# A Helical Minibinder on a Pentatricopeptide Repeat Protein

The target is a pentatricopeptide repeat-containing protein from Pentapetalae, possibly a single domain of it. Proteins of this family are built from repeated pairs of helices and typically bind RNA. The binder is a minibinder of 80 residues.

Target sequence: MIRKRTNDRSTNRKQPSSLWKNCNNLRALKQIHANIIIKGFNSNRAALRELIFAGAMTISGVINYAHQMFAQITEPDVFMWNTMIRGSSQSQNPSKVVLLYTQMENRGVKPDKFTLY

Starting design: MSEEELSEEEIEELLEEAGLAYVDVIEEHNVYLMDKEKQKRFRERYLEAVKKRIETGGKNALSFDFKKEAEKILKEVKAE

Predicted complex (target, then binder):
Amino acid sequence: MIRKRTNDRSTNRKQPSSLWKNCNNLRALKQIHANIIIKGFNSNRAALRELIFAGAMTISGVINYAHQMFAQITEPDVFMWNTMIRGSSQSQNPSKVVLLYTQMENRGVKPDKFTLY
Amino acid sequence: MSEEELSEEEIEELLEEAGLAYVDVIEEHNVYLMDKEKQKRFRERYLEAVKKRIETGGKNALSFDFKKEAEKILKEVKAE
Repeated sequence: MIRKRTNDRSTNRKQPSSLWKNCNNLRALKQIHANIIIKGFNSNRAALRELIFAGAMTISGVINYAHQMFAQITEPDVFMWNTMIRGSSQSQNPSKVVLLYTQMENRGVKPDKFTLY
Repeated sequence: MSEEELSEEEIEELLEEAGLAYVDVIEEHNVYLMDKEKQKRFRERYLEAVKKRIETGGKNALSFDFKKEAEKILKEVKAE
């Protein structure tokens, strides 16, 4: 009859936006990251921007995991670079800020008015 | 037996498990420190292995250890 494992499919199943409602800690962030990767959204700019912003800016204390996620993005855009730089600055890690800025320039991504503000 | 098709719910559960195994392995093994090409190679090979297991394994996929598979593939990629 009813199987606990089958009910999500028929009841308007959990979607990425639903997972974001509860994203306030590292475990929840990892679940979203895993979902993005396994569902093939790892090249979707909007999904990656939200993921990076959550890890670097929104959720406190997870900046190290945000760096791990960011390192796996093939061609981060200016927004993602700026987000990581800002989040690292707020986490009081100035050597990572300098490293990120240097990497951004070395990869040909031009800093903009938001990069070091 | 193991030749029966996976239900849509079973596929979703396997995908969630496979994804969580992947993120656990990247964190535990500091994959972010690897060369970018090797990081991409690891991700692509792992995702292909997951797809193959789910598409061809039938019910046998339900007992598959995705984390062990990820660790095996990572070791192979590191050796290249």

Every structure and every binding outcome described here is computed, not measured.

In its modelled pose, the starting design lays its first helix along a target helix that offers both greasy and positively charged side chains. Binder Leu15 rests on target Ile38, Leu20 on Gln31 and Ala34, Tyr22 on Ile37, and Val23 on His33 and Ala34. Two acids answer the target's lysines: Glu12 pairs with Lys39, and Glu27 with Lys30. Ile26 and the loop residue Tyr32 reach a second target helix at Gln72 and Gln68. From the binder's second helix, Lys36 approaches the end of that helix, while Arg43 and Leu47 cover Ile37, Leu47 also reaching Ile38.

Each variant below is compared with the working design, meaning the best one so far.

## 1. Q39Y

Gln39 lies on the binder's second helix, where it makes only slight contact with target Ala71 and Gln72. The substitution exchanges a mid-sized polar side chain for a large aromatic one.

Predicted affinity class for Q39Y: severely compromised. The working design stays as it was. The model finds no arrangement it can trust, so there are no new contacts to read. The likely reason is size, with tyrosine too bulky for this spot.

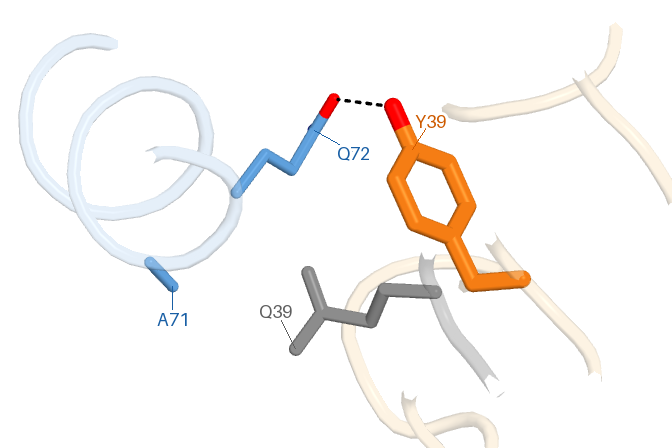
Q39Y beside target Ala71 and Gln72, with the old side chain in gray, the new one in orange and the target's residues in blue. These views use one predicted model apiece and draw its polar contacts as dashes; only those that persist from model to model count as bonds in the text.

## 2. E27D/K36Q

Glu27, near the end of the first helix, forms a salt bridge with target Lys30. Lys36, on the second helix, hydrogen-bonds through its side chain to the backbone of Ala71 and Ile73, but sits close to Arg107, which carries the same charge. The variant shortens the acid and makes the lysine a neutral glutamine.

Carrying E27D/K36Q, the binder is predicted to attach to the target far more firmly, and the pair enters the working design. Asp27 keeps the salt bridge and also rests against Lys30 and Tyr65, while Gln36 only grazes Ala71 and Arg107. The pose shifts: Tyr22 gains contact with Gln72, Val23 with Lys30, and the backbone of Ile26 hydrogen-bonds to Gln68, while Leu47 loses Ile38. Relief of the repulsion at Arg107 may contribute, but the two substitutions cannot be separated.

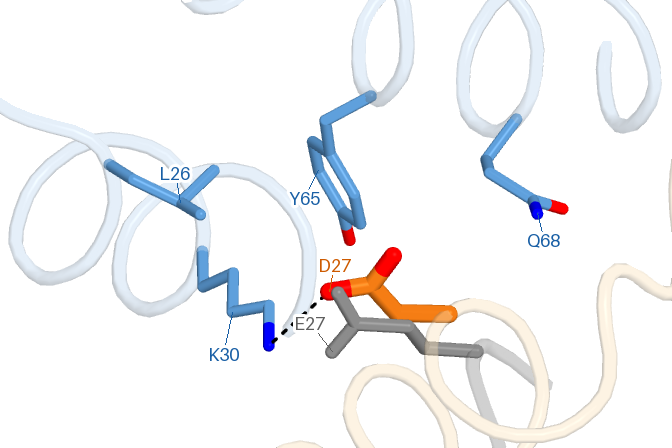
E27D near target Leu26, Lys30, Tyr65 and Gln68.

## 3. G19W/D24Q/Y32S

Gly19 lightly touches target Ala34 and Ile38 from the first helix. Asp24, on the same helix, forms a salt bridge with Lys30. Tyr32, in the loop, lies against His67 and Gln68, hydrogen-bonds to Lys96, and bonds to Gln68 through its backbone. The variant puts tryptophan, glutamine and serine at these positions.

In terms of predicted binding, G19W/D24Q/Y32S is a long step backward from the working design, which is kept. No dependable pose emerges. Bulk at 19, a lost charge at 24 and a lost aromatic ring at 32 are all plausible causes, and nothing here tells them apart.

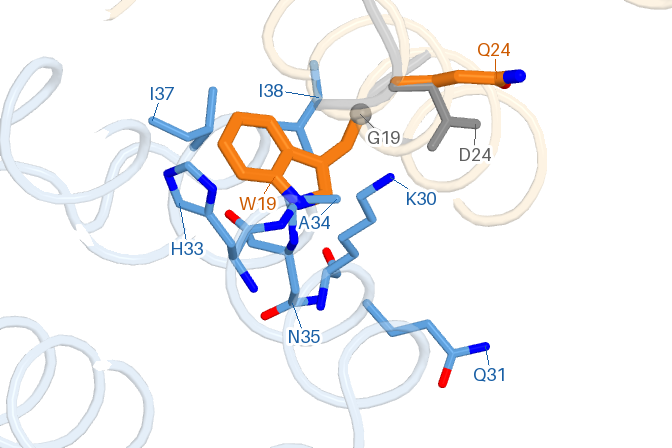
G19W and D24Q, with the variant laid onto the earlier design's pose, near target Lys30, Gln31, His33, Ala34, Asn35, Ile37 and Ile38.

## 4. V23I

Val23 faces the target from the first helix, resting on Lys30, His33 and Ala34. Isoleucine is equally greasy and one carbon larger.

V23I within the binding region is predicted to disfavor binding strongly, and valine stays. Ile23 meets the same three target residues, yet the pose shifts around it. Leu47 gains Ile37 and Ile38, while Tyr22 loses Gln72, Asp24 loses its salt bridge with Lys30, and Ile26 loses its backbone hydrogen bond to Gln68. The contact here is probably too close to absorb even one more carbon.

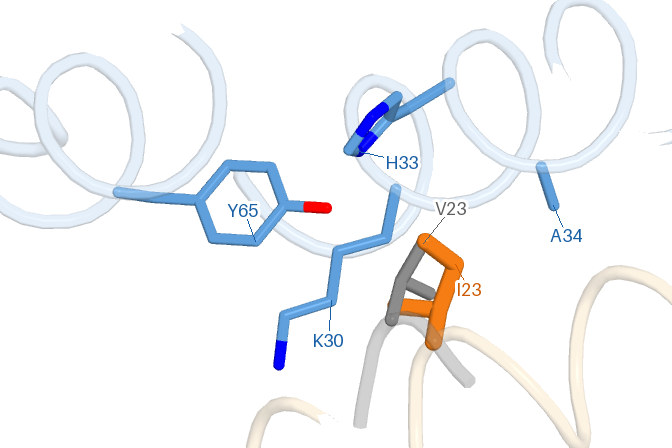
V23I near target Lys30, His33, Ala34 and Tyr65.

## 5. A18S/D24A/Y32W

Ala18, on the first helix, just reaches target Ile38. Asp24 holds its salt bridge with Lys30, and Tyr32 its contacts with His67, Gln68 and Lys96. The substitutions bring in a small polar residue, a small neutral one and a larger aromatic one.

Predicted affinity class for A18S/D24A/Y32W: severely compromised. The working design is unchanged, and the modelled complex is too uncertain to interpret. Removing the negative charge facing Lys30 is a reasonable suspect, though the other two changes could matter as much.

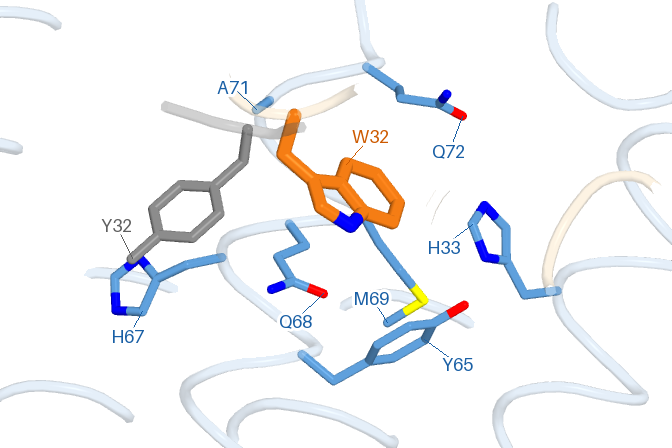
Y32W near target His33, Tyr65, His67, Gln68, Met69, Ala71 and Gln72.

## 6. V23E/D27W/N30Y

Val23 rests on target Lys30, His33 and Ala34. Asp27 pairs with Lys30 and lies against Tyr65. Asn30, in the loop, makes a faint contact with Gln68. The variant places an acid at 23 and large aromatics at 27 and 30.

Carrying V23E/D27W/N30Y, the binder is predicted to attach to the target much less firmly, and none of the three is carried forward. Again no reliable pose results. Tryptophan cannot replace the salt bridge that Asp27 makes, which may be part of the loss, but the three effects remain entangled.

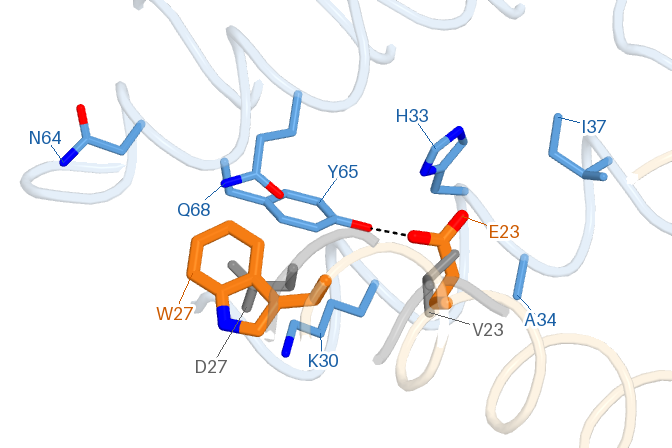
V23E and D27W near target Lys30, His33, Ala34, Ile37, Asn64, Tyr65 and Gln68.

## 7. V31P/Y32D

These neighbors share the loop. Val31 has slight contact with target Gln68, while Tyr32 covers His67 and Gln68, hydrogen-bonds to Lys96 and bonds to Gln68 through its backbone. The variant introduces a rigid proline and a short acid.

In terms of predicted binding, V31P/Y32D is a step backward from the working design, which stands. Pro31 gains a backbone hydrogen bond to Gln68, but Asp32 merely brushes Ala71 and Lys96. Gln39, Arg43 and Leu47 gain contacts with Gln72 or Ile37, while Tyr22 loses Gln72 and Ile26 its backbone bond to Gln68. The loss of the tyrosine's broad surface is a likely factor.

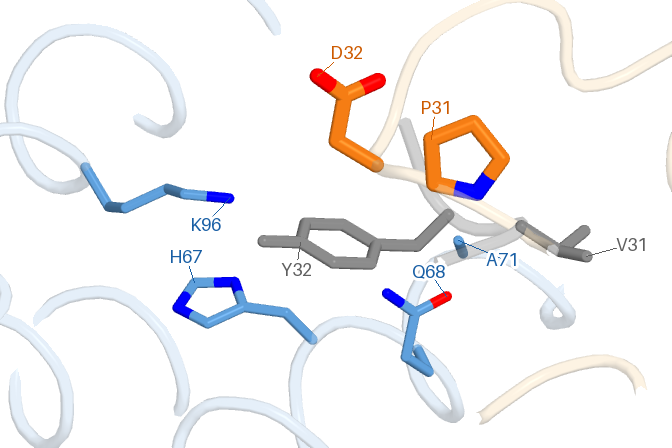
V31P and Y32D near target His67, Gln68, Ala71 and Lys96.

## 8. Y22T/Q36W

Tyr22, on the first helix, rests on target Ile37 and Gln72 and hydrogen-bonds to Gln72. Gln36, on the second, has light contact with Ala71 and Arg107. One position loses its aromatic ring and the other gains one.

Y22T/Q36W within the binding region is predicted to disfavor binding strongly, so both original residues remain. The model settles on no credible pose. Threonine is probably too small to cover Ile37 as tyrosine does, but the tryptophan may be equally to blame.

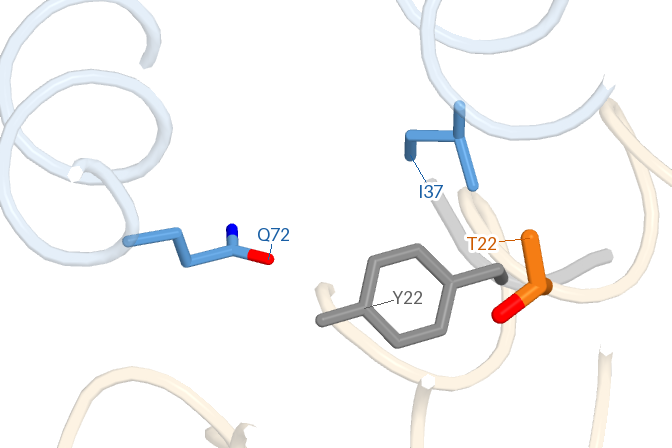
Y22T near target Ile37 and Gln72.

## 9. V31T

Val31, in the loop, makes only slight contact with target Gln68. Threonine has nearly the same shape but carries a hydroxyl group.

Predicted affinity class for V31T: improved. Threonine joins the working design. Its side chain now hydrogen-bonds to Gln68, and no other contact changes. This is the simplest reading available: a polar group meets a polar partner that valine could not satisfy.

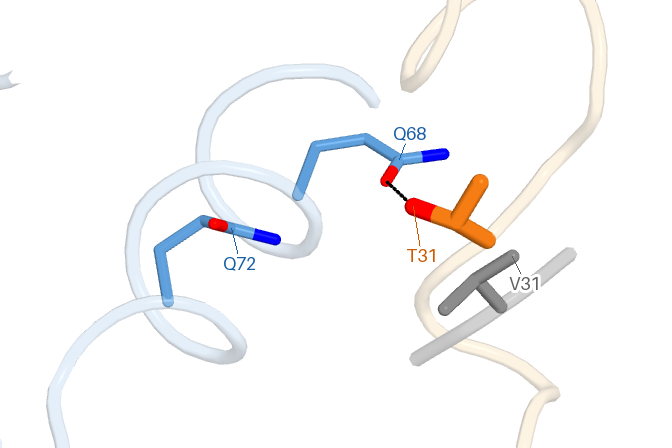
V31T near target Gln68 and Gln72.

## 10. Y22F/Y32D/L62F

Tyr22 rests on target Ile37 and Gln72 and hydrogen-bonds to Gln72. Tyr32 now lies against Gln68 and bonds to it through its backbone. Leu62, on the third helix, has no lasting contact with the target. The variant removes a hydroxyl, swaps the loop tyrosine for an acid and enlarges the distant leucine.

Carrying Y22F/Y32D/L62F, the binder is predicted to attach to the target with about equal firmness, and the working design is retained. Phe22 keeps its packing but not the hydrogen bond. Asp32 touches His67 and Gln68, hydrogen-bonds to Gln68 and forms a salt bridge with Lys96. That new charge pairing may offset the missing ring.

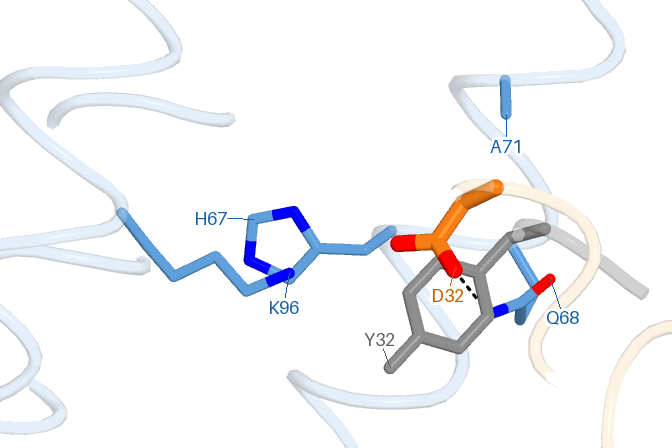
Y32D near target His67, Gln68, Ala71 and Lys96.

## 11. S7F/Y22F/Q39N

Ser7, early in the first helix, has no steady target contact. Tyr22 rests on target Ile37 and Gln72 with a hydrogen bond to Gln72, and Gln39 lightly touches Ala71 and Gln72. The variant adds a ring at 7, removes a hydroxyl at 22 and shortens the amide at 39.

In terms of predicted binding, S7F/Y22F/Q39N is an improvement over the working design, and all three are carried forward. Phe7 still touches nothing steadily, Phe22 keeps its packing, and Asn39 hydrogen-bonds to Gln72. The pose shifts, and Asn30 gains a hydrogen bond to Gln68. The shorter amide may suit position 39 better, but credit cannot be assigned among the three.

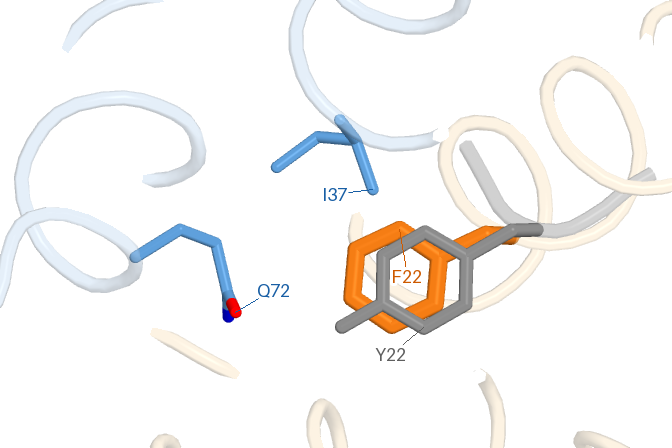
Y22F near target Ile37 and Gln72.

## 12. L20I

Leu20, on the first helix, rests on target Gln31 and Ala34. Isoleucine has the same size and greasiness but branches differently.

L20I within the binding region is predicted to have a roughly neutral influence on binding, and leucine stays. Ile20 meets the same two residues, although the pose shifts somewhat. Equal bulk and equal hydrophobicity probably explain the tie.

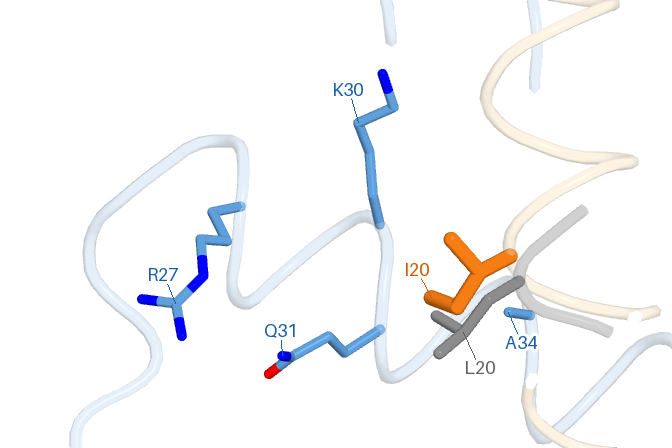
L20I near target Arg27, Lys30, Gln31 and Ala34.

## 13. E5Y

Glu5, near the start of the first helix, lies against target Met1 and Arg3. Tyrosine replaces its charge with an aromatic ring.

Predicted affinity class for E5Y: essentially unaltered. The working design is kept. Tyr5 holds no steady contact with the target, which suggests that the contacts of Glu5 contribute little.

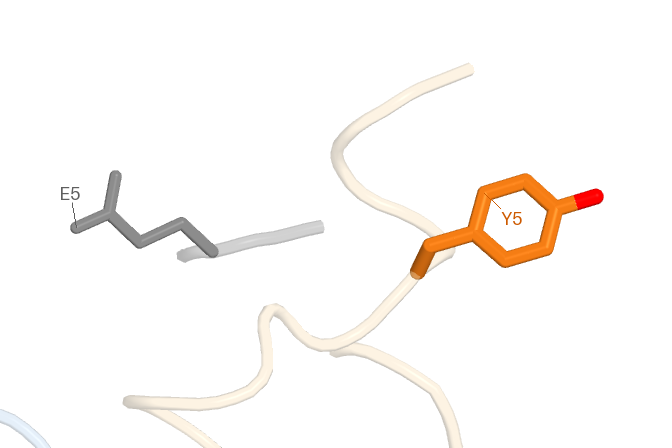
E5Y, with the old binder laid onto the new pose and no target residue close enough to be drawn.

## 14. F22Y/D27E/N39Q

Phe22 rests on target Ile37 and Gln72, Asp27 pairs with Lys30 and lies against Tyr65, and Asn39 hydrogen-bonds to Gln72. The variant restores a hydroxyl at 22 and lengthens the side chains at 27 and 39 by one carbon each.

Carrying F22Y/D27E/N39Q, the binder is predicted to attach to the target far less firmly, and none is adopted. The direct contacts largely survive: Tyr22 adds a hydrogen bond to Gln72, Glu27 keeps its salt bridge, and Gln39 its hydrogen bond. Elsewhere, Tyr32 loses Lys96, and Gln36 loses both Arg107 and the backbone of Thr74. The longer side chains may push the pose out of place.

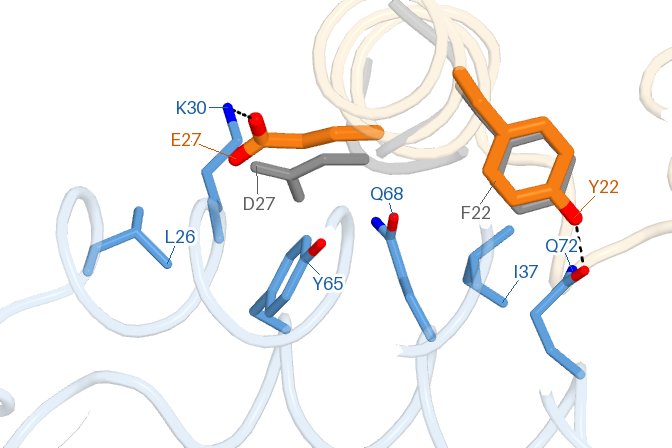
F22Y and D27E near target Leu26, Lys30, Ile37, Tyr65, Gln68 and Gln72.

## 15. E3I/R43S

Glu3, at the binder's start, has no steady target contact. Arg43, on the second helix, hydrogen-bonds to both the backbone and the side chain of target Gln72. The variant puts isoleucine at 3 and a short serine at 43.

In terms of predicted binding, E3I/R43S is a step backward from the working design, which remains. Ser43 scarcely meets Gln72, though Thr31 gains a hydrogen bond to Gln68. Serine is probably too short to replace arginine's bonds, with some doubt left by the change at 3.

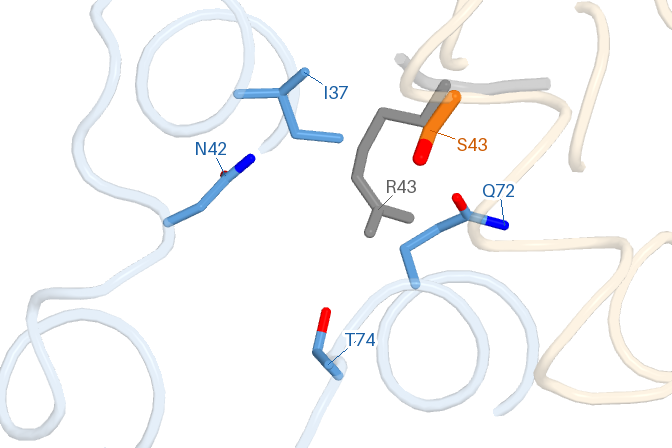
R43S near target Ile37, Asn42, Gln72 and Thr74.

## 16. E5V/E12D/E13K

All three positions lie on the first helix. Glu5 rests on target Met1 and Arg3, Glu12 forms a salt bridge with Lys39, and Glu13 has no steady contact. The variant brings in a small greasy residue, a shorter acid and a reversed charge.

E5V/E12D/E13K is predicted to have a roughly neutral influence on binding to the target, and the original glutamates stay. None of the new residues keeps a steady target contact. Even the salt bridge to Lys39 seems to add little, perhaps because it lies toward the edge.

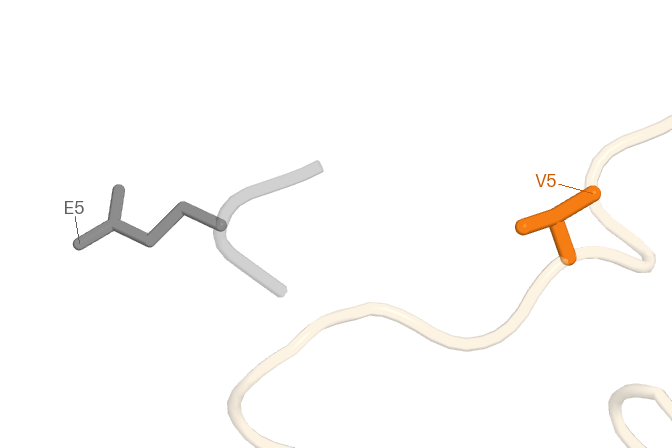
E5V, with the old binder laid onto the new pose and no target residue close enough to be drawn.

## 17. E5W/E13H/Q36E

Glu5 rests on target Met1 and Arg3, and Glu13 touches nothing steadily. Gln36, on the second helix, hydrogen-bonds to the backbone of Thr74 and lies against Arg107. The substitutions are tryptophan, histidine and an acid.

Predicted affinity class for E5W/E13H/Q36E: about unaltered. The working design is kept. Trp5 touches Arg3, and His13 remains without contact. Glu36 forms a salt bridge with Arg107 but gives up the bond to Thr74, an exchange that may balance out.

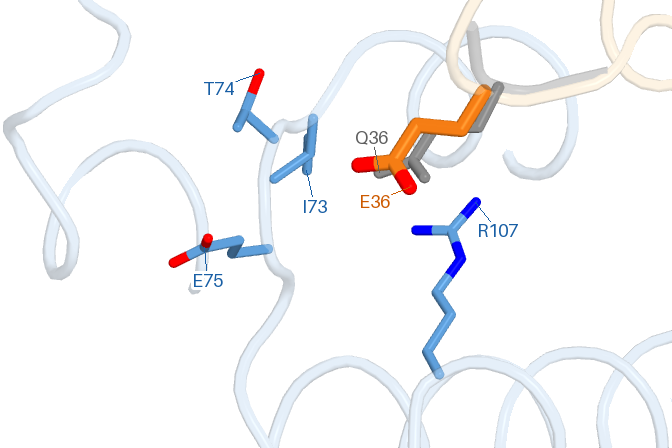
Q36E near target Ile73, Thr74, Glu75 and Arg107.

## 18. F22Y

Phe22 rests on target Ile37 and Gln72. Tyrosine adds only a hydroxyl.

Carrying F22Y, the binder is predicted to attach to the target less firmly, and phenylalanine stays. Tyr22 keeps the packing and adds a hydrogen bond to Gln72, Thr31 gains another, and Asn39 now lies against the same residue. The contacts alone do not explain the loss; a cost for burying the hydroxyl is one possibility.

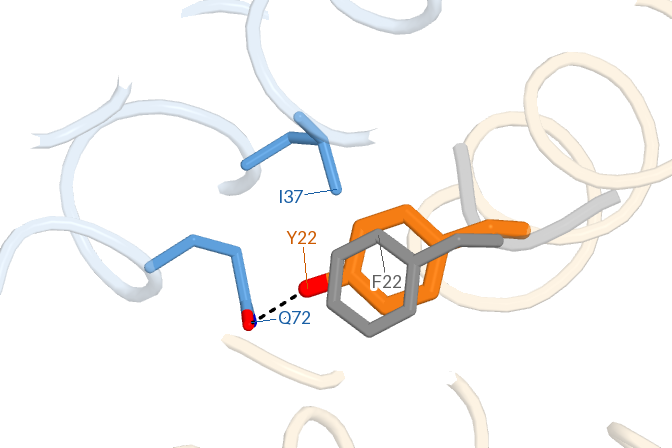
F22Y near target Ile37 and Gln72.

## The final design

The best design is the one reached with S7F/Y22F/Q39N, which also carries E27D, K36Q and V31T. It is predicted to bind far better than the starting design, and its modelled interface is confident.

Final design: MSEEELFEEEIEELLEEAGLAFVDVIDEHNTYLMDQEKNKRFRERYLEAVKKRIETGGKNALSFDFKKEAEKILKEVKAE

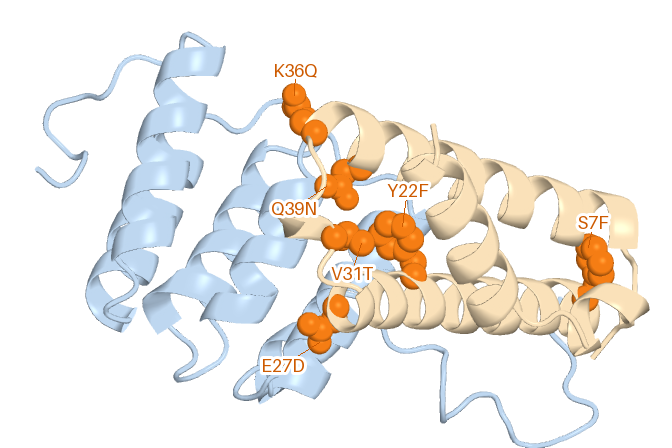
The whole final complex, with the target in pale blue, the binder in pale orange, and the side chains that differ from the start as orange spheres.

## What this target wants from a binder

The predictions favor a snug, greasy first helix against the target's Gln31, Ala34 and Ile37. Position 23 wants valine, since one extra carbon is costly even alone. Position 20 accepts leucine or isoleucine. Position 22 wants an aromatic ring, and phenylalanine is preferred to tyrosine when that change is made alone.

Near target Lys30, acids at 24 and 27 look valuable, with aspartate apparently better than glutamate at 27, though these positions were changed only in company. In the loop, threonine at 31 is favored over valine by a clean comparison. Tyrosine at 32 is the safer choice, as aspartate gave mixed results in combinations.

On the second helix, position 39 favors a compact polar residue: tyrosine alone is damaging, and asparagine's edge over glutamine rests on combined changes. Arginine at 43 probably earns its place through Gln72. Near Arg107, position 36 seems to suit a neutral or acidic side chain better than lysine. Positions 5, 12 and 13 tolerate change.

What to avoid, then, is added bulk at tight contacts, positive charge beside Arg107, and the assumption that one more hydrogen bond must mean stronger predicted binding.